# Recognition of a ribosome hibernation promoting factor by a minibinder

A tyrosine on one helix of the ribosome hibernation promoting factor from Phycisphaerae lay where two kinds of surface met. To one side was a helical face bearing an alanine and a second tyrosine, and to the other an acidic loop. An 85-residue minibinder was modelled across both. The structures and effects described here came from computation, and are plausible predictions that no measurement has verified.

Target sequence: MQIIVTGRHVELTDAIEQYAIKRCDHLEKYREHLQSIEVVLDKAKIEFDVEVKIDVPHHSMFVGRAAHEDLYAGIDQAIDKVDRQLHDWKEKLQSHK

Starting binder sequence: MDEEKLRKVLEIAKKNGVERFKGMSFPAFKKRYGGLKSLEDVVKAMFKDHLEFIEILKDPEFRKKKLKEAREQLDKVMKEVKELE

Backbone model:
């Protein structure tokens, strides 16, 4: 599972990158289905915009977006959104058995 | 608490490399610390939160480095903040 962190109008420090990677641990339970995770961090005037994109082979991409005045809370929220999407998707796969 | 001084406290922390606050805009900062009674109390609360943030990070050597730096950063930030008063 490859994790890529990108900063647009945000200085990407080692601490910010490590935090984003740490929170992707919540997605470890889907590891066998995931090819890559991309976390894109951007800043508008007051809010940080976080976009988490999940590449799944032979499937459309899952995307979670959040905006928050605290970047770290924004990362948490965006990860939670893709977690819910992946959970619902995996549940549907299992329920058709 | 004086909003202008509170804004300066956040900027002082960012300037001194206090990682927890590099990802925080002022409205979030004011919401979290604006109810405290002094700028000294704000700095103390900030560094409590910063130490907790460091402990979340994955790399043990990075954590060790940042914990060592935090004492020096606290002293510098506190000194600069007291000059606002």
């Amino acid at each position: 599972m490859q994790i890529i962190v990108t900063g647009r109008h945000v200085e990407l420090t080692d601490a910010i990158e490590q935090y984003a990677i740490k929170r992707c641990d919540h997605l470890e339970k889907y590891r066998e289905h995931l090819q890559s995770i991309e976390v894109v961090l951007d800043k508008a005037k007051i809010e940080f915009d976080v976009e988490v994109k999940i590449d799944v082979p032979h499937h459309s991409m899952f995307v979670g977006r959040a905006a928050h005045e605290d970047l770290y809370a924004g990362i948490d929220q965006a990860i939670d959104k893709v977690d819910r999407q992946l959970h619902d998707w995996k549940e549907k796969l299992q329920s058709h058995k | 608490m004086d909003e202008e001084k509170l804004r300066k406290v956040l900027e002082i922390a960012k300037k001194n490399g206090v990682e927890r606050f590099k990802g925080m805009s002022f409205p979030a900062f004011k919401k979290r610390y604006g109810g405290l009674k002094s700028l000294e109390d704000v700095v103390k609360a900030m560094f409590k939160d910063h130490l907790e943030f460091i402990e979340i990070l994955k790399d043990p050597e990075f954590r060790k480095k940042k914990l060592k730096e935090a004492r020096e950063q606290l002293d510098k930030v506190m000194k600069e903040v007291k000059e606002l008063e």

That central tyrosine, target Tyr72, touched binder Glu19, Arg20 and Phe53. The binder's loop from Glu19 to Ser25 ran along target Glu69 to Tyr72, while its stretch from Phe53 to Phe62 covered the target helix bearing Ala15, Gln18 and Tyr19. Each round mutated the running best and was compared with it.

## The binder's two contact loops

Round 1 introduced D59T, and predicted binding was essentially unchanged. Binder Asp59 made a backbone hydrogen bond to target Gln18, and threonine kept it. A main-chain interaction probably asks little of the side chain. The starting design remained the running best.

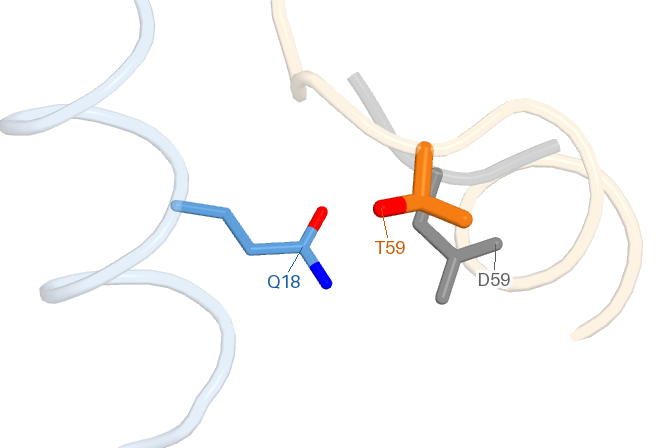
D59T beside target Gln18, with the old side chain in gray, the new one in orange and the target residue in blue. Here and below, any dashes link polar atoms that lie close in one sampled model; the description keeps to bonds found in a majority of the models.

In round 2, R20H+G23Y+D59Y was predicted to weaken binding greatly. Binder Arg20 had formed a salt bridge with target Asp70 and rested against Tyr72, while binder Gly23 had paired its backbone with that of target Leu71. The variant could not be placed reliably and was dropped. Histidine is shorter than arginine and mostly neutral, and tyrosine may crowd a close backbone approach, but no single mutation could be blamed.

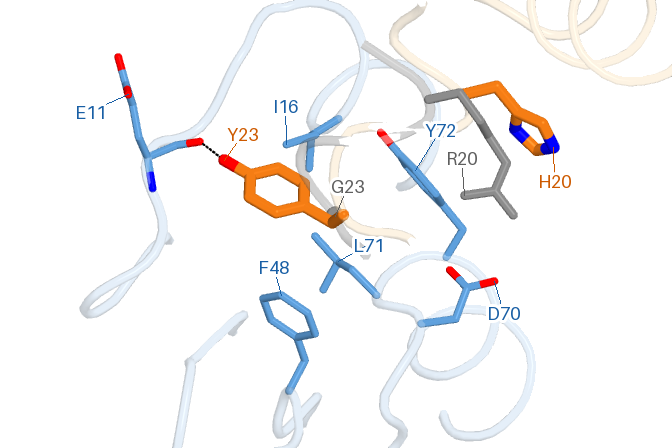
G23Y and R20H, with target residues including Asp70, Leu71 and Tyr72.

E19A+S25E+F62H, in round 3, was computed to be strongly unfavorable. Binder Glu19 had hydrogen-bonded to target Thr13, binder Ser25 to the backbone of target Ile46, and binder Phe62 had covered target Asp14, Ala15 and Gln18. No dependable arrangement emerged for the variant, which was discarded. A new carboxylate near target Glu69 might have been repelled, although the other mutations could equally have mattered.

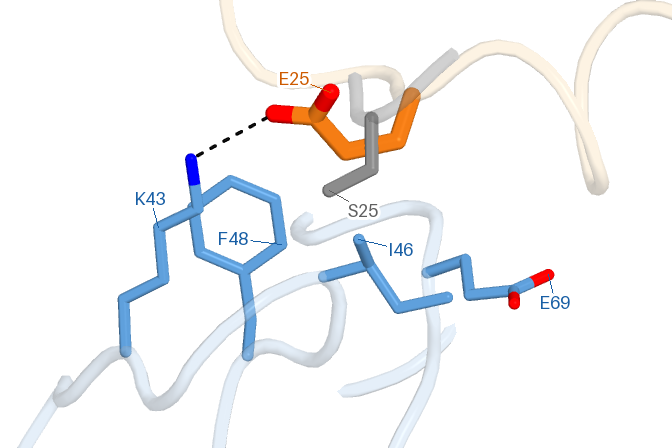
S25E among target Lys43, Ile46, Phe48 and Glu69.

Round 4 combined E19N+P27R+F62T, and predicted binding was much weaker. Binder Pro27, in the second helix, had leaned on target Glu69. The new contacts were uncertain, and the starting design was retained. Both this round and the preceding one removed the broad nonpolar ring of binder Phe62, a possible shared cause, but both also altered binder position 19.

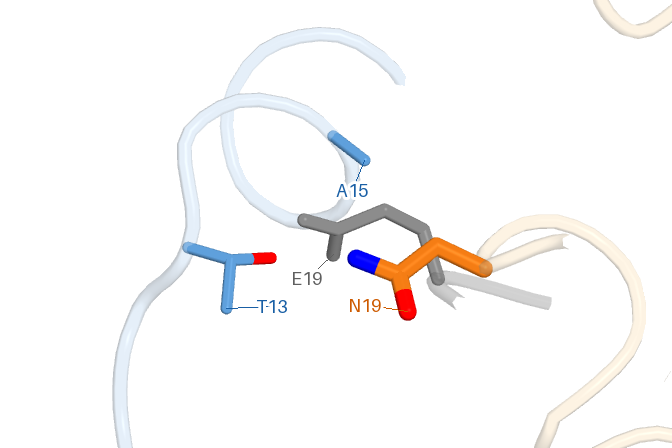
E19N near target Thr13 and Ala15.

## The target's tyrosine pair

P27N+F53M was predicted to destabilize the complex in round 5. Besides replacing the binder proline next to target Glu69, it changed binder Phe53, which projected from the third helix onto target Ala15, Tyr19 and Tyr72. The modelled placement was too doubtful to show what either new side chain did, and neither was kept.

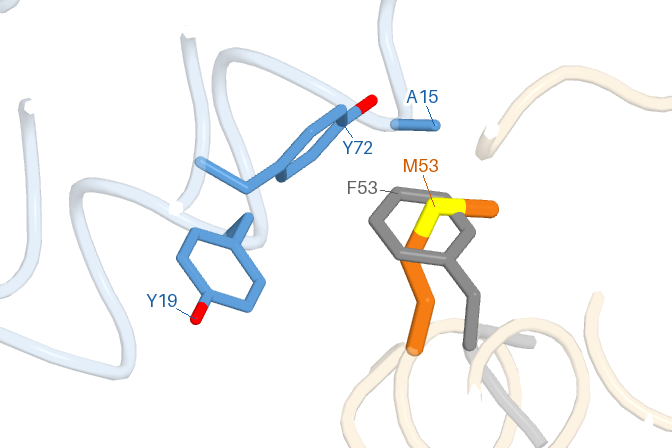
F53M with target Ala15, Tyr19 and Tyr72.

Round 6 tested F53M alone, and predicted binding was sharply reduced. Again the binder found no convincing position, so this mutation was enough to upset the modelled interface and was rejected. Methionine is hydrophobic but flexible, and a flat, rigid ring probably suited the two target tyrosines better. The contacts did not explain why the loss was smaller alongside P27N.

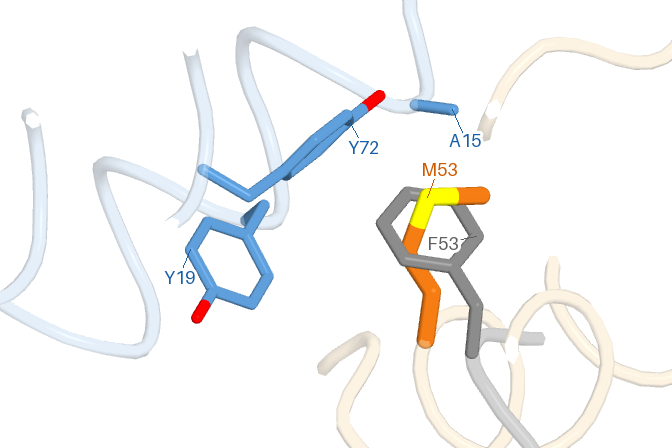
The single mutation F53M, facing target Ala15, Tyr19 and Tyr72.

## The target's strand-connecting loop

In round 7, S25F was predicted to strengthen binding greatly. Binder Ser25 had touched target Ile46 and Glu69. Phenylalanine gave up the hydrogen bond to the Ile46 backbone but kept both packing contacts and the main-chain pairing with Glu69. It also reached target Lys43, Lys45, Glu47 and Phe48.

Although much of this patch is charged, lysine and glutamate have hydrocarbon stems. Together with target Ile46 and Phe48, these probably offered a nonpolar surface that serine was too small to cover. The variant became the running best.

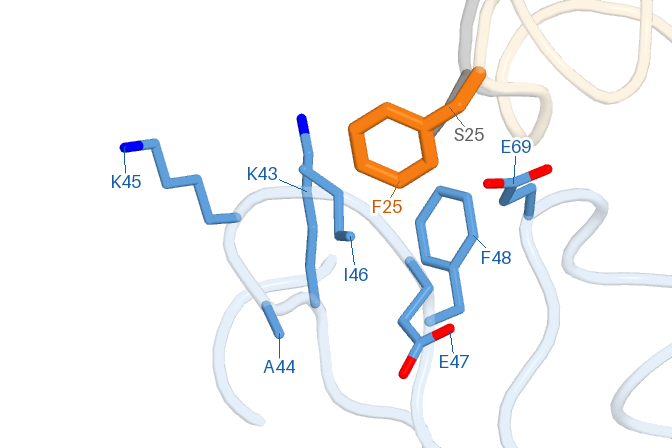
S25F with target Lys43 through Phe48 and Glu69.

## The target's helical face

Round 8 brought E19D+I56R, and predicted binding was improved. The shorter binder Asp19 lost the hydrogen bond to target Thr13 but kept its contact with Ala15 and its backbone hydrogen bond to Tyr72. In the running best, binder Ile56 had touched target Tyr19 and Lys22, whereas Arg56 touched only Tyr19. Nearby, binder Lys58 gained packing against target Gln18, Ile21 and Lys22. A closer fit of that loop may explain the gain, though neither mutation was isolated. Both were carried forward.

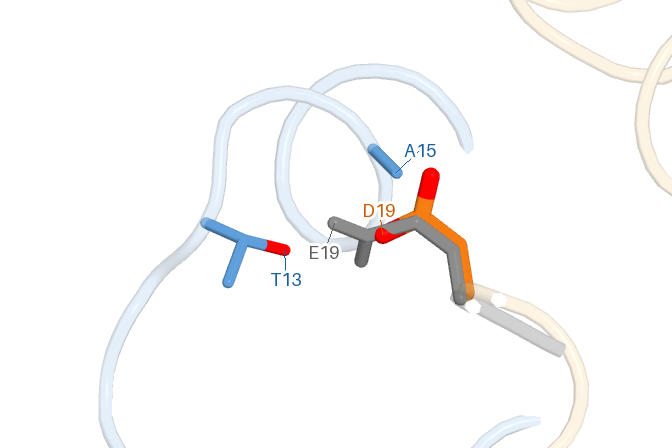
E19D beside target Thr13 and Ala15.

R56W+K58L+F62V, in round 9, was predicted to destabilize the complex severely. Binder Lys58 had lain along the target helix, making a backbone hydrogen bond to Gln18 and a salt bridge with Asp25. Leucine cannot supply that charge, valine offers less surface than binder Phe62, and tryptophan adds bulk beside target Tyr19. With no trustworthy structure for the variant, these remained possible causes only, and it was set aside.

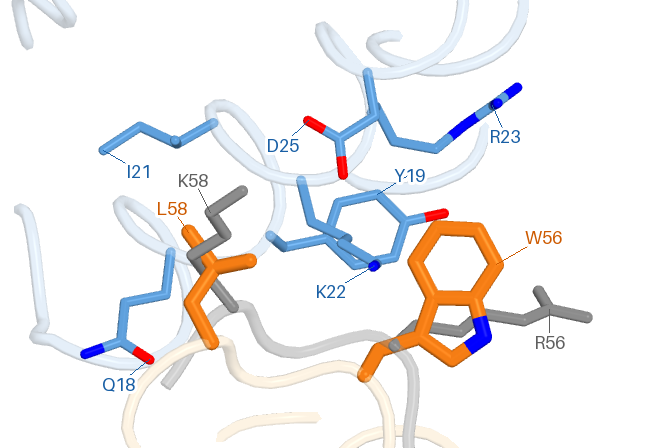
K58L and R56W, with target residues including Gln18, Tyr19, Lys22 and Asp25.

## The helices behind the interface

Round 10 made the charge reversal K44E, which left predicted binding about the same. Position 44, in the binder's third helix, had no lasting contact with the target as either lysine or glutamate, which probably explains the indifference. Lysine was retained.

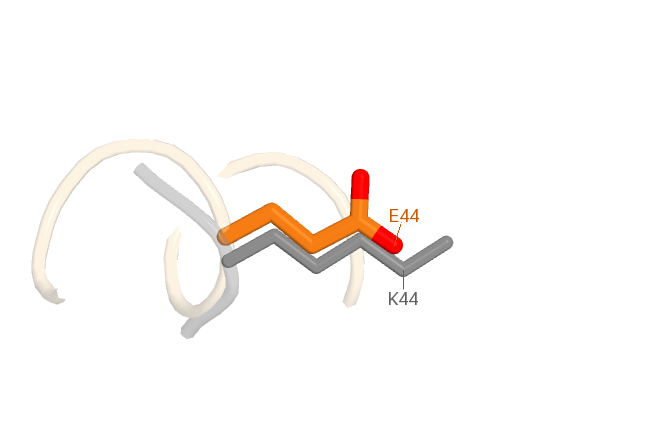
K44E, with no target residue near enough to be drawn.

In round 11, R7K+L74F+D75P was computed to be favorable. Position 7 lay in the binder's first helix and positions 74 and 75 in its fourth, and none engaged the target consistently before or after. Elsewhere, binder Asp19 lost its backbone hydrogen bond to target Tyr72, and binder Phe53 lost contact with target Ala15. These changes did not explain the gain. Proline tends to interrupt helices, so an indirect adjustment of the fold was conceivable. All three mutations entered the running best.

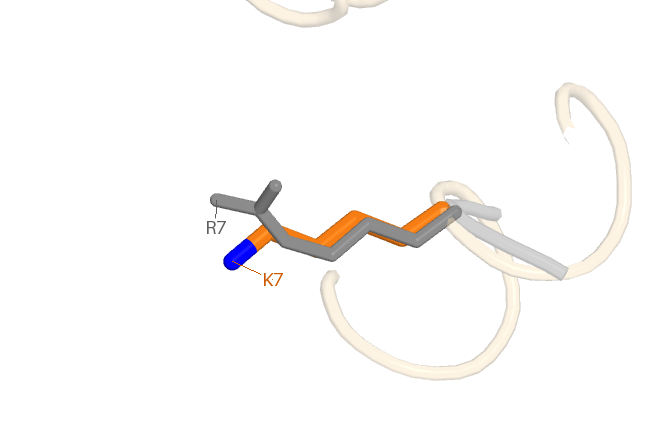
R7K, with no target residue within drawing range.

## The target's acidic loop

With R20L in round 12, predicted binding was far weaker. Leucine still lay against target Tyr72, as binder Arg20 had, but the salt bridge to target Asp70 was gone. Arginine can provide both a packing surface and a terminal positive charge, and this single mutation suggested that packing alone was insufficient here. Arg20 stayed.

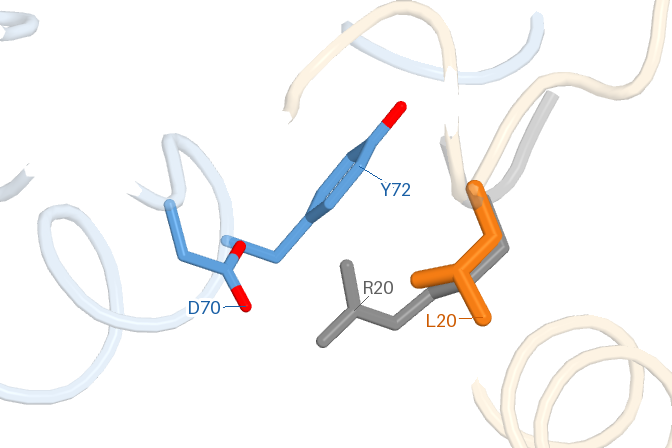
R20L next to target Asp70 and Tyr72.

Round 13 paired F25V+A28R and was computed to be highly unfavorable. Binder Phe25 had spanned the target's strand-connecting loop and Glu69, and binder Ala28, in the second helix, had also touched Glu69. The variant had no well-defined position on the target and was not kept. Valine probably lacked the ring's reach, while arginine may have been too large for the alanine's place despite the nearby negative charge.

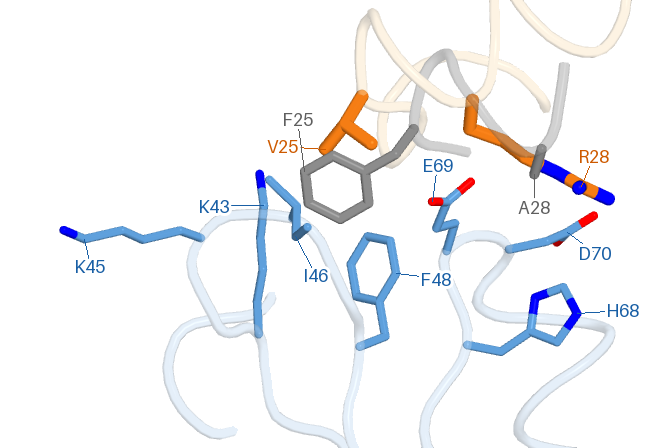
F25V and A28R, with target residues including Ile46, Phe48, Glu69 and Asp70.

## The surface around target Ala15 and Tyr19

F53I+L57V was predicted to weaken binding substantially in round 14. Binder Phe53 had contacted both target tyrosines, and binder Leu57, in the following loop, had nestled against target Ala15, Gln18 and Tyr19. The new contacts could not be established. Both replacements are hydrophobic but smaller and branched close to the backbone, which suggested that shape and reach mattered. The running best stood.

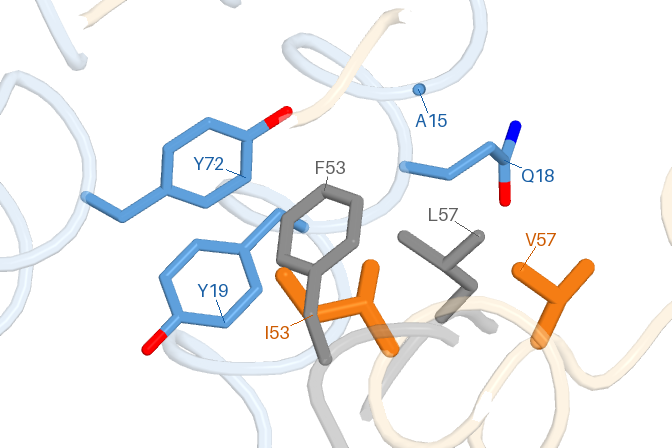
F53I and L57V opposite target Ala15, Gln18, Tyr19 and Tyr72.

Round 15 introduced D19V+L57T+F62L, and predicted binding was greatly reduced. The original binder residues had all converged on target Ala15, whose small side chain lets neighbors approach closely. Changing them together may have loosened that enclosure, but the modelled complex was too uncertain to tell. None of the mutations was adopted.

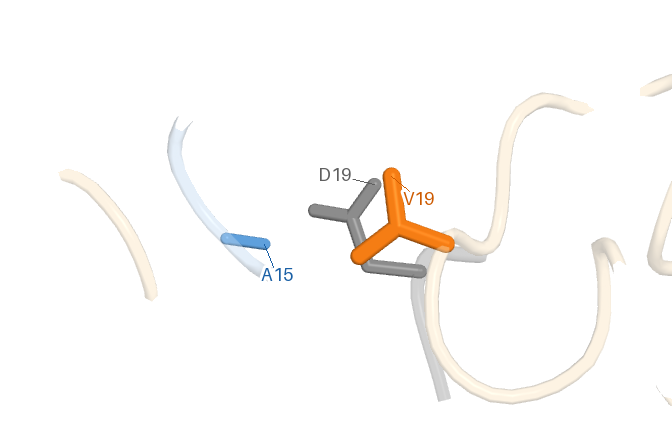
D19V near target Ala15, with the variant superimposed on the earlier design's pose.

In round 16, L57Y was predicted to destabilize the complex strongly. Tyrosine kept the leucine's contacts with target Ala15 and Gln18 but lost Tyr19, and binder Lys58 no longer packed against target Gln18. The larger ring probably fitted poorly and disturbed the loop around it. Leucine was retained.

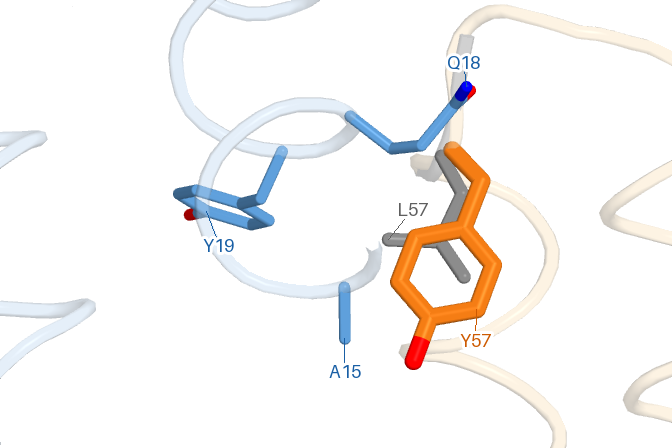
L57Y with target Ala15, Gln18 and Tyr19.

## The interface as a whole

The best design overall came from round 11 and carried R7K+E19D+S25F+I56R+L74F+D75P. Its predicted binding was much stronger than that of the starting design, and its interface was modelled with confidence.

Final binder sequence: MDEEKLKKVLEIAKKNGVDRFKGMFFPAFKKRYGGLKSLEDVVKAMFKDHLEFIERLKDPEFRKKKLKEAREQFPKVMKEVKELE

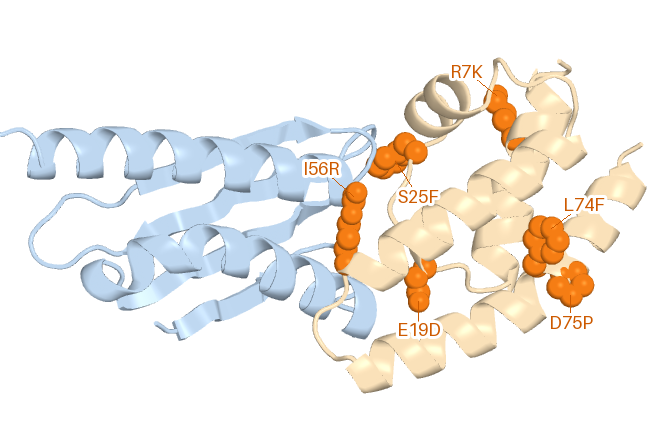
The whole final complex, with the target in pale blue, the binder in pale orange and the side chains that differ from the start as orange spheres.

On the loop side of the site, the predictions favored phenylalanine at binder position 25, spread over the surface around target Ile46 and Phe48, and arginine at 20, pairing with target Asp70 while resting on Tyr72. Binder Gly23 and Phe25 supplied backbone hydrogen bonds to target Leu71 and Glu69. The compact binder residues Gly23, Pro27 and Ala28 were retained, though they were only ever mutated alongside others.

On the helical side, the predictions favored phenylalanine at binder position 53, against the target tyrosines, and leucine at 57. Binder Lys58, reaching target Asp25, and binder Phe62, covering target Ala15, also appeared worth keeping, as did binder Asp19 and Arg56, but that evidence came from combined mutations. Binder positions 44 and 59 each tolerated a substitution.

The clearest changes to avoid, according to the predictions, were removing the charge at binder position 20, exchanging the ring at 53 for a flexible chain, and placing a bulky ring at 57. Combinations that shrank the nonpolar side chains at 25, 53, 57 or 62 were also computed to be unfavorable.